A binder for this site has to cover exposed hydrophobic side chains while also satisfying a cluster of acidic residues beside them, and carboxylates are costly to shield from water unless they get polar partners in return. The surface is mostly helical and belongs to a carrier domain-containing protein from Streptomyces. The binder is a nanobody. All the structures and affinity changes here are computed, and none has been measured.

Target sequence: MNTPEPAPSDTELRSWLRARVAHYAQLDAAAIDTTATLTTYGLDSVYALILCGDIEDHLGLALEPTVAWDHPTIDALAGHLEETLAQTSPSGESR

Starting nanobody: QVQLQESGGGLVQAGGSLRLSCAASGTTISSNSVGWYRQAPGKERELVAGISKRGRALYADSVKGRFTISRDNAKNTVYLQMNSLKPEDTAVYYCAVATSLYELFGGGPDYWGQGTQVTVSS

Predicted structure:
């Protein structure tokens, strides 16, 4: 059963992002503040690219590699991703 | 099940190039993230390069600009092109697959190859 295009989306996407950041930072997901900058957790430029690639795979998007710098909190990043999904097909395959 | 076979290692002079290959069976490369790792004697195994399912590549700072990861889905193979090799690149190189780039870091890849030796002489 699927809900018709919910952005729960904010909560589910934020939870997914939180889990990724927590794992890299070696923290429990509950310890990750979605309003804090990713650099608060010691994440470097390599991790930013890892996160970008994993988001692309998870959502079926093509993103600028700077996306985690440009939207440097989980909340900002989730908001940007939702806008991007609304503008582009999430299922597009690369050629 | 999933098996990974590295090839292309060897001895090369500093400044030279090698191309490593990782051929997969039991899965498709396009359904996985793939990492190349290296381990020098007495050091921890480190991620050198990774490529996501959709082709996003990442590199360790020490190899950026010199190494390129790529894949050929038709051959079910991932490559690591290593240019401008330095003696500190000497290591056993492993390929590994995981469900995501995230898994390549912490949780560990699901499957590893046997490794191929790269030796860069000065």
């Amino acid at each position: 059963m699927n809900t018709p295009e919910p952005a729960p989306s904010d909560t589910e996407l934020r939870s997914w992002l939180r889990a990724r950041v927590a794992h890299y930072a070696q923290l429990d997901a509950a310890a990750i503040d979605t309003t804090a900058t990713l650099t608060t957790y010691g994440l470097d430029s390599v991790y930013a690219l890892i996160l970008c690639g994993d988001i692309e795979d998870h959502l079926g998007l093509a993103l600028e590699p700077t996306v985690a710098w440009d939207h440097p909190t989980i909340d900002a990043l989730a908001g940007h991703l939702e806008e991007t999904l609304a503008q582009t097909s999430p299922s597009g395959e690369s050629r | 099940q999933v098996q990974l076979q590295e090839s292309g290692g060897g001895l090369v002079q500093a400044g030279g190039s090698l191309r490593l290959s990782c051929a997969a069976s039991g899965t498709t490369i396009s359904s996985n993230s793939v990492g190349w790792y290296r381990q020098a004697p007495g050091k921890e195994r480190e991620l050198v390069a990774g490529i996501s399912k959709r082709g996003r590549a990442l590199y360790a700072d020490s190899v950026k600009g010199r190494f390129t990861i790529s894949r050929d889905n038709a051959k079910n193979t991932v490559y690591l092109q290593m240019n401008s090799l330095k003696p500190e690149d000497t290591a056993v190189y492993y390929c590994a697959v995981a469900t995501s780039l995230y898994e390549l870091f912490g949780g560990g890849p699901d499957y590893w190859g046997q490794g191929t030796q790269v030796t860069v002489s000065s």

Numbering is sequential along each chain and follows no antibody scheme. At the start, CDR2 lies against target E56 and D57, while CDR3 covers target V46 and I50 and makes backbone hydrogen bonds to target D54. Each mutant is built on the current lead and compared with it.

The first mutant, K53R/R54G/R56L/T99P, is expected to reduce affinity sharply. In CDR2, it removes the R54 side chain lying against target D57 and G60, and the charge with which R56 pairs with target E56. It also puts proline in CDR3. No reliable bound structure emerges, so the cause is uncertain.

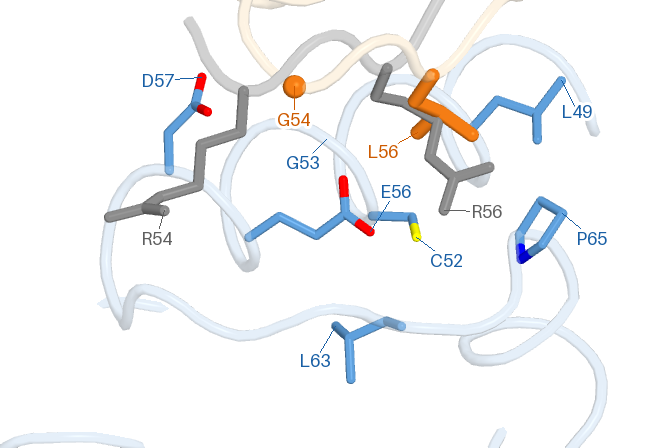
R56L and R54G near target E56, D57 and L63, with old side chains in gray, new ones in orange and target residues in blue. Throughout, dashed lines are the polar contacts of just the one model drawn; only those that persist from model to model count as bonds in the text.

Y102Q, in CDR3, is expected to enhance affinity greatly and becomes the current lead. The tyrosine rests against target H23. Glutamine keeps the backbone bond to target D54 and adds hydrogen bonds to target H23, Y47 and the R20 backbone, while binder S100 gains one to target R20. An amide both donates and accepts hydrogen bonds, which probably suits this polar spot.

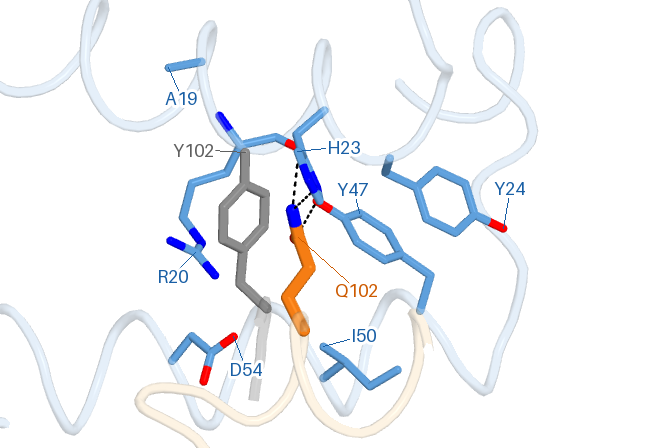
Y102Q among target R20, H23, Y47 and D54.

With F105Y/G106R, predicted affinity is enhanced again, and both CDR3 mutations are carried forward. Y105 still covers target V46 and I50 and now reaches target Y24. R106 lies against that same tyrosine and bonds to its backbone, where glycine has no lasting contact. Engaging target Y24 is the likely benefit, though the two contributions cannot be separated.

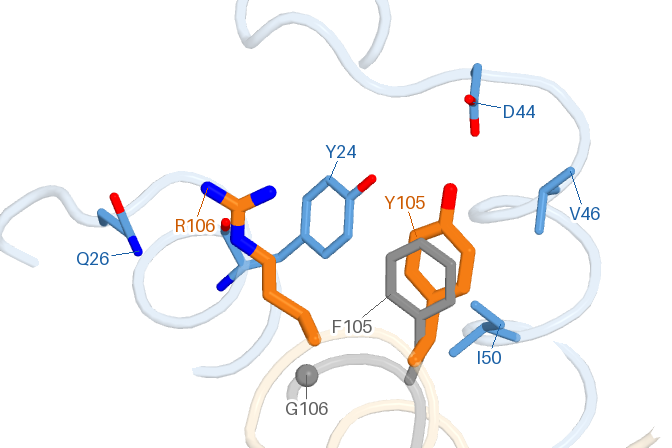
F105Y/G106R beside target Y24, V46 and I50.

L101I/Q102Y/Y105K/R106K brings a large reduction in expected affinity. It alters four CDR3 contacts at once, including the amide at 102 and the ring over target V46 and I50. The complex cannot be modelled with confidence, and no single mutation can be blamed.

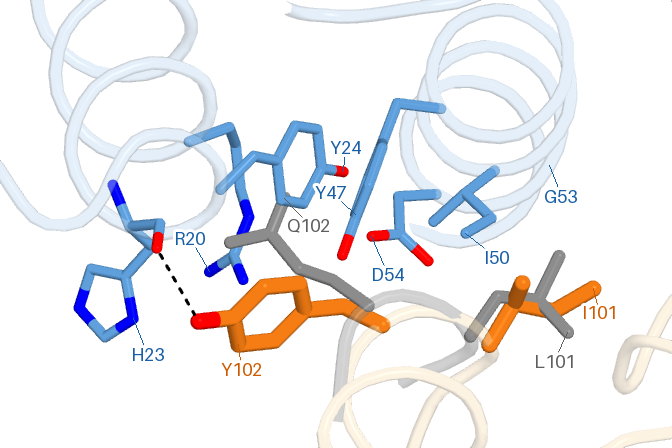
Q102Y and L101I with target R20, H23, I50 and D54.

R54A/S100N is expected to reduce affinity. A54 keeps the backbone bond to target D57 but loses the arginine's packing there and against target G60. In CDR3, N100 trades a hydrogen bond with target R20 for contact with target D54. Binder E103 also ends up near that aspartate, which may add repulsion.

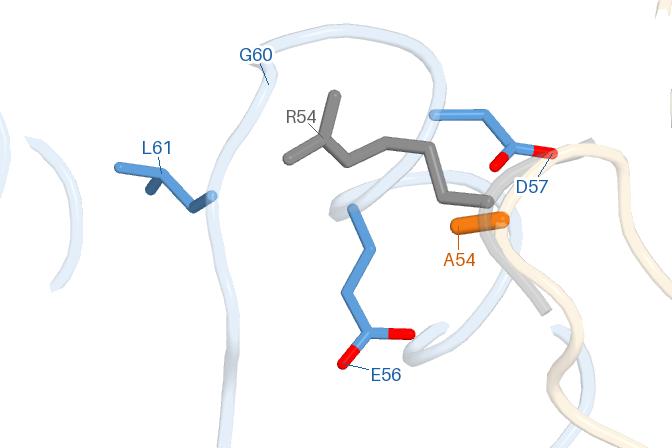
R54A next to target E56, D57 and G60.

For V34A/Q102Y, the prediction is reduced affinity. Position 34, in CDR1, has no steady target contact either way. Y102 sits against target H23, Y24 and Y47 without the glutamine's hydrogen bonds, and binder R106 shifts from target Y24 to Y47. This fits the idea that polar bonding matters more than ring packing at 102.

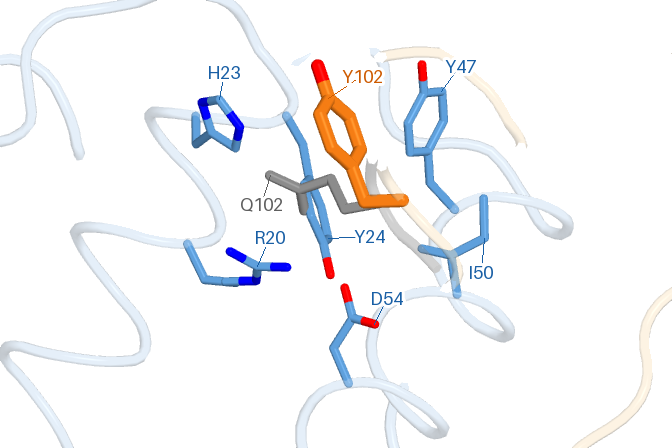
Q102Y with target H23, Y24 and Y47.

L101S alone is expected to reduce affinity severely. The backbone bond to target D54 survives, but serine loses the leucine's contact with target I50 and G53. A glycine leaves a shallow hollow on a helix, and filling the space beside the isoleucine with a nonpolar side chain appears to be worth a lot.

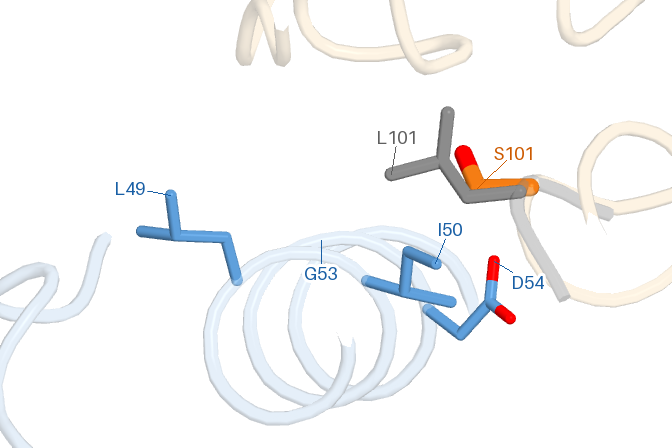
L101S facing target I50, G53 and D54.

R54N/R56Q/Y105W/R106P has far lower predicted affinity than the current lead. Three interface arginines go, including the partners of target E56 and Y24, while CDR3 must accommodate a larger ring and a proline. Any of these could hurt, but the modelled complex is too uncertain to tell.

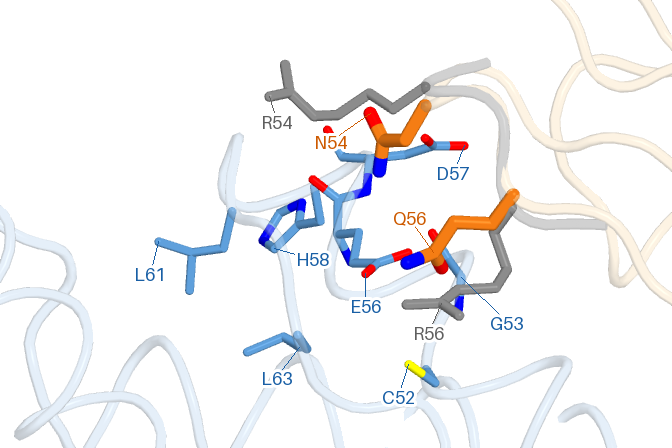
R56Q and R54N near target E56, D57 and L63, with the mutant overlaid on the earlier design's pose.

K53D/Y105R is likewise expected to reduce affinity heavily, and yields no dependable binding geometry. Judging from the old contacts, D53 would put a negative charge beside target D57, and R105 would put a charged group over hydrophobic target V46 and I50.

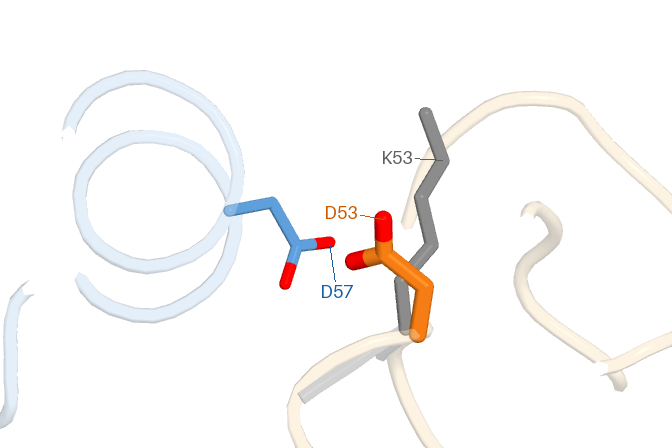
K53D beside target D57, with the mutant superimposed on the earlier design's pose.

Expected affinity falls with S33T/R56I/Q102Y/Y105V. I56 touches target L49, C52 and E56, but gives up the salt bridge and a hydrogen bond to the target L63 backbone. Y102 again loses the glutamine's bonds, V105 reaches only target I50, and T33 in CDR1 loses a glancing contact with target D57. Binder K53 gains a salt bridge to that aspartate, apparently too little compensation, as both CDR2 backbone bonds to it disappear.

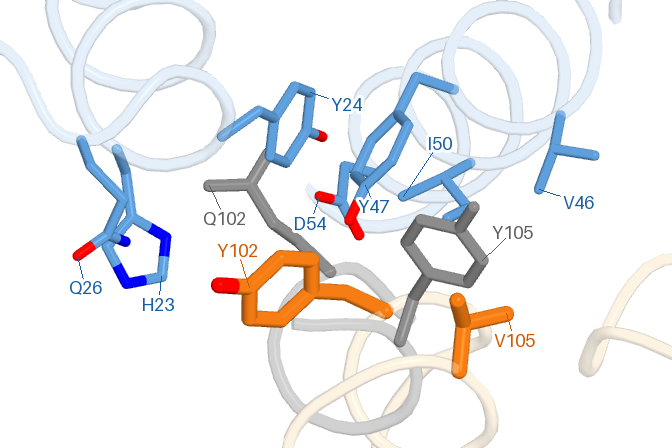
Q102Y and Y105V with target H23, Y24, V46 and I50.

S52F/R106H is predicted to reduce affinity steeply. S52, in CDR2, only grazes target G53 and D57, so a phenyl ring may not fit, and histidine may not reproduce the arginine's hold on target Y24. Without a trustworthy pose, both ideas are tentative.

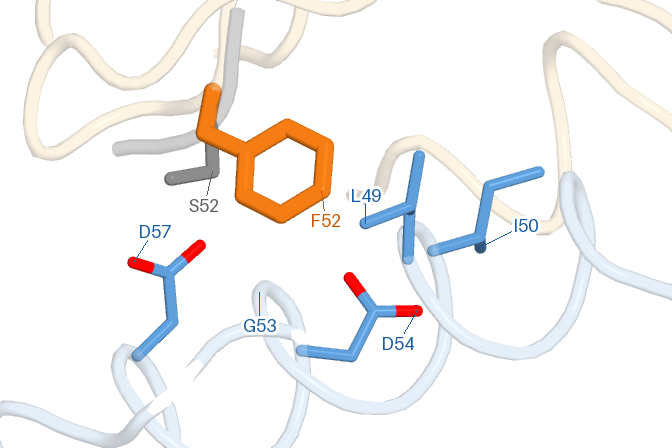
S52F opposite target I50, G53 and D57.

T28S/K53R/A57T/S100Y is expected to enhance affinity, and all four mutations enter the current lead. Where S100 offers a hydrogen bond to target R20, Y100 nestles among target W16, R20, D54, D57 and H58 and bonds to the histidine. R53 keeps the lysine's contacts and adds a bond to the target D57 backbone. Binder positions 28 in CDR1 and 57 in CDR2 make no steady contact, so Y100 and R53 are the likelier contributors, though neither is tested alone.

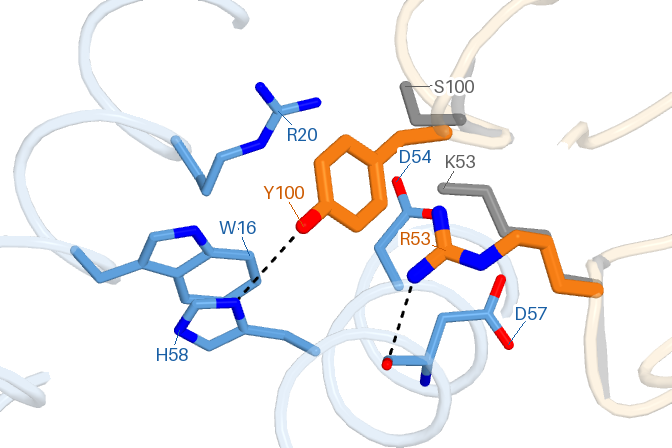
S100Y and K53R with target W16, R20, D57 and H58.

R53L/R56K/L101E/Y105F reduces modelled affinity drastically and leaves no convincing complex. E101 would bring a carboxylate next to target I50 and D54, a poor match for both. Replacing the arginines that bond to target D57, E56 and L63 could matter as well.

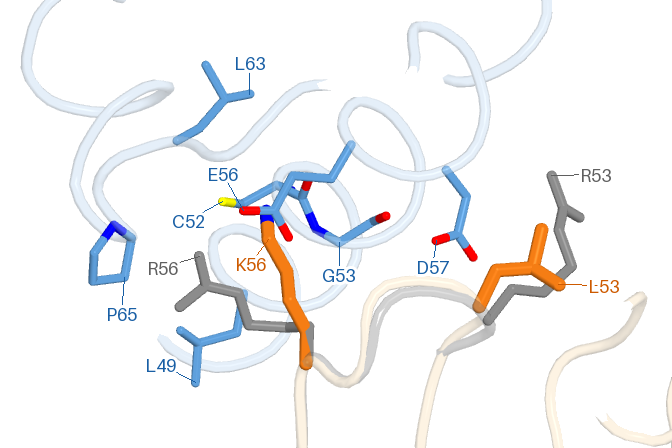
R56K and R53L near target E56, D57 and L63, with the mutant placed on the earlier design's pose.

From S52G/Y100N/E103G/R106K, a large loss of affinity is expected. Of the tyrosine's broad footprint, N100 retains only target D54. G103 escapes the like charge of that aspartate but forfeits the salt bridge E103 makes with target R20. K106 still touches target Y24 without bonding to its backbone, and G52 stays marginal. Several losses probably add up.

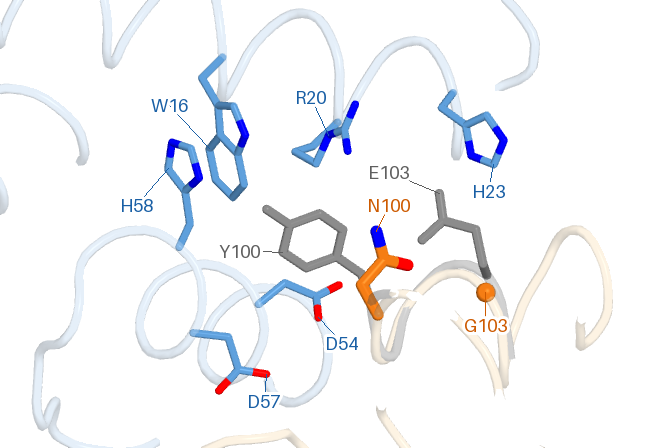
Y100N and E103G with target W16, R20, D54 and H58.

The single mutation S52Q is expected to reduce affinity. Glutamine actually touches more than serine does, lying against target G53 and bonding to target D54 and the I50 backbone. Meanwhile binder R56 leaves target G53 and binder Q102 leaves target I50, but both gain other packing. The contacts do not clearly explain this result.

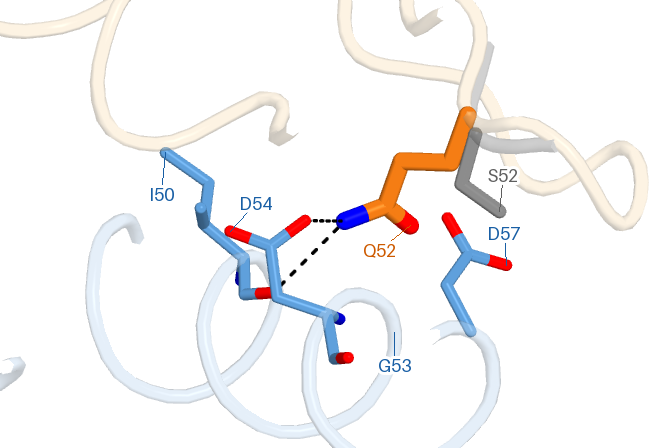
S52Q beside target I50, G53 and D54.

E103Q/Y105F also comes out with reduced predicted affinity. Q103 loses the salt bridge to target R20, and F105 keeps target I50 while losing target Y24 and V46. Binder Y100 also drops its bond to target H58. The missing charge, the missing hydroxyl or both could be responsible.

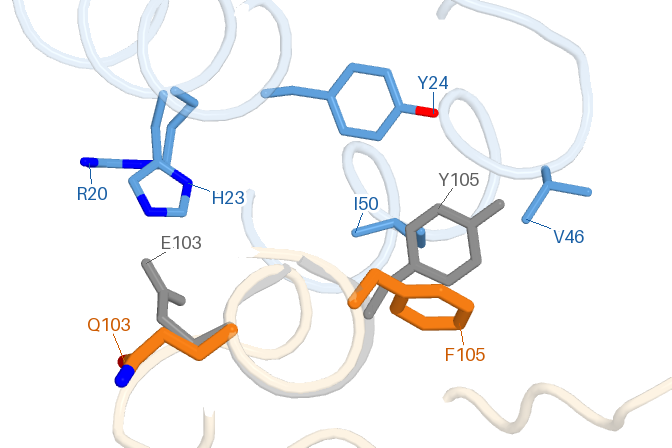
Y105F and E103Q with target R20, Y24, V46 and I50.

L101M is expected to reduce affinity. Like serine, methionine preserves the backbone bond to target D54 and loses contact with target I50. Hydrophobicity alone thus seems insufficient, and leucine's branched shape probably matters.

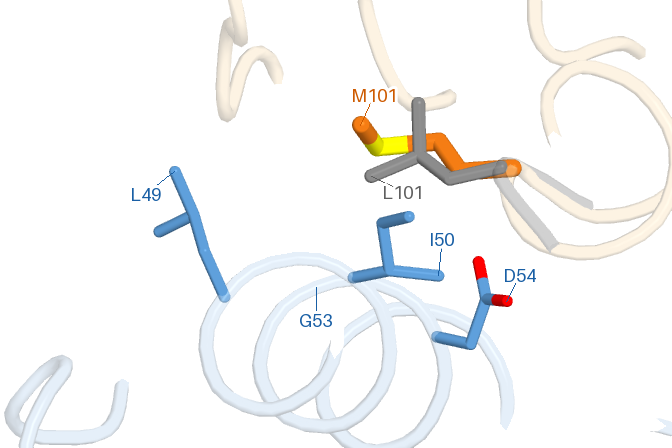
L101M next to target I50, G53 and D54.

The best design overall is T28S/K53R/A57T/S100Y/Y102Q/F105Y/G106R. It has a confidently modelled interface and is expected to have much higher affinity than the starting nanobody.

Final sequence: QVQLQESGGGLVQAGGSLRLSCAASGTSISSNSVGWYRQAPGKERELVAGISRRGRTLYADSVKGRFTISRDNAKNTVYLQMNSLKPEDTAVYYCAVATYLQELYRGGPDYWGQGTQVTVSS

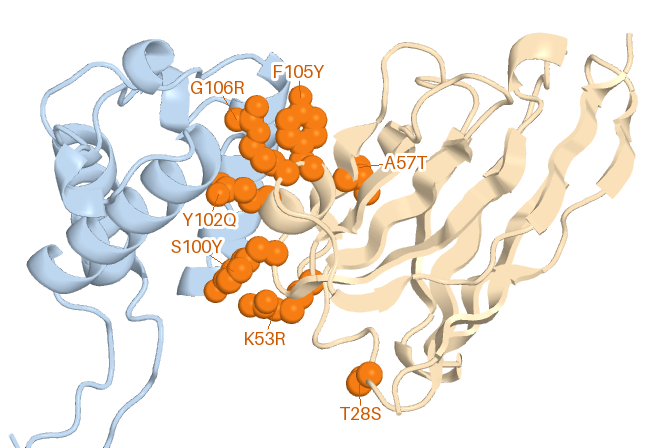
The whole final complex, with the target in pale blue, the binder in pale orange and side chains that differ from the start as orange spheres.

Against this target, the predictions most clearly favor leucine at binder position 101, against target I50, and glutamine at 102, bonding around target R20 and H23. Single mutations support both. Combined mutations suggest tyrosine at 100 toward target W16 and H58, tyrosine at 105 across target Y24, V46 and I50, arginine at 106 on target Y24, and glutamate at 103 opposite target R20. In CDR2, they favor arginines at 53, 54 and 56 along target E56 and D57, and serine remains the preferred residue at 52.

The predictions argue against enlarging 52, replacing L101 or returning to tyrosine at 102. Less directly, they also argue against removing positive charge from CDR2 or putting a charged side chain at 105.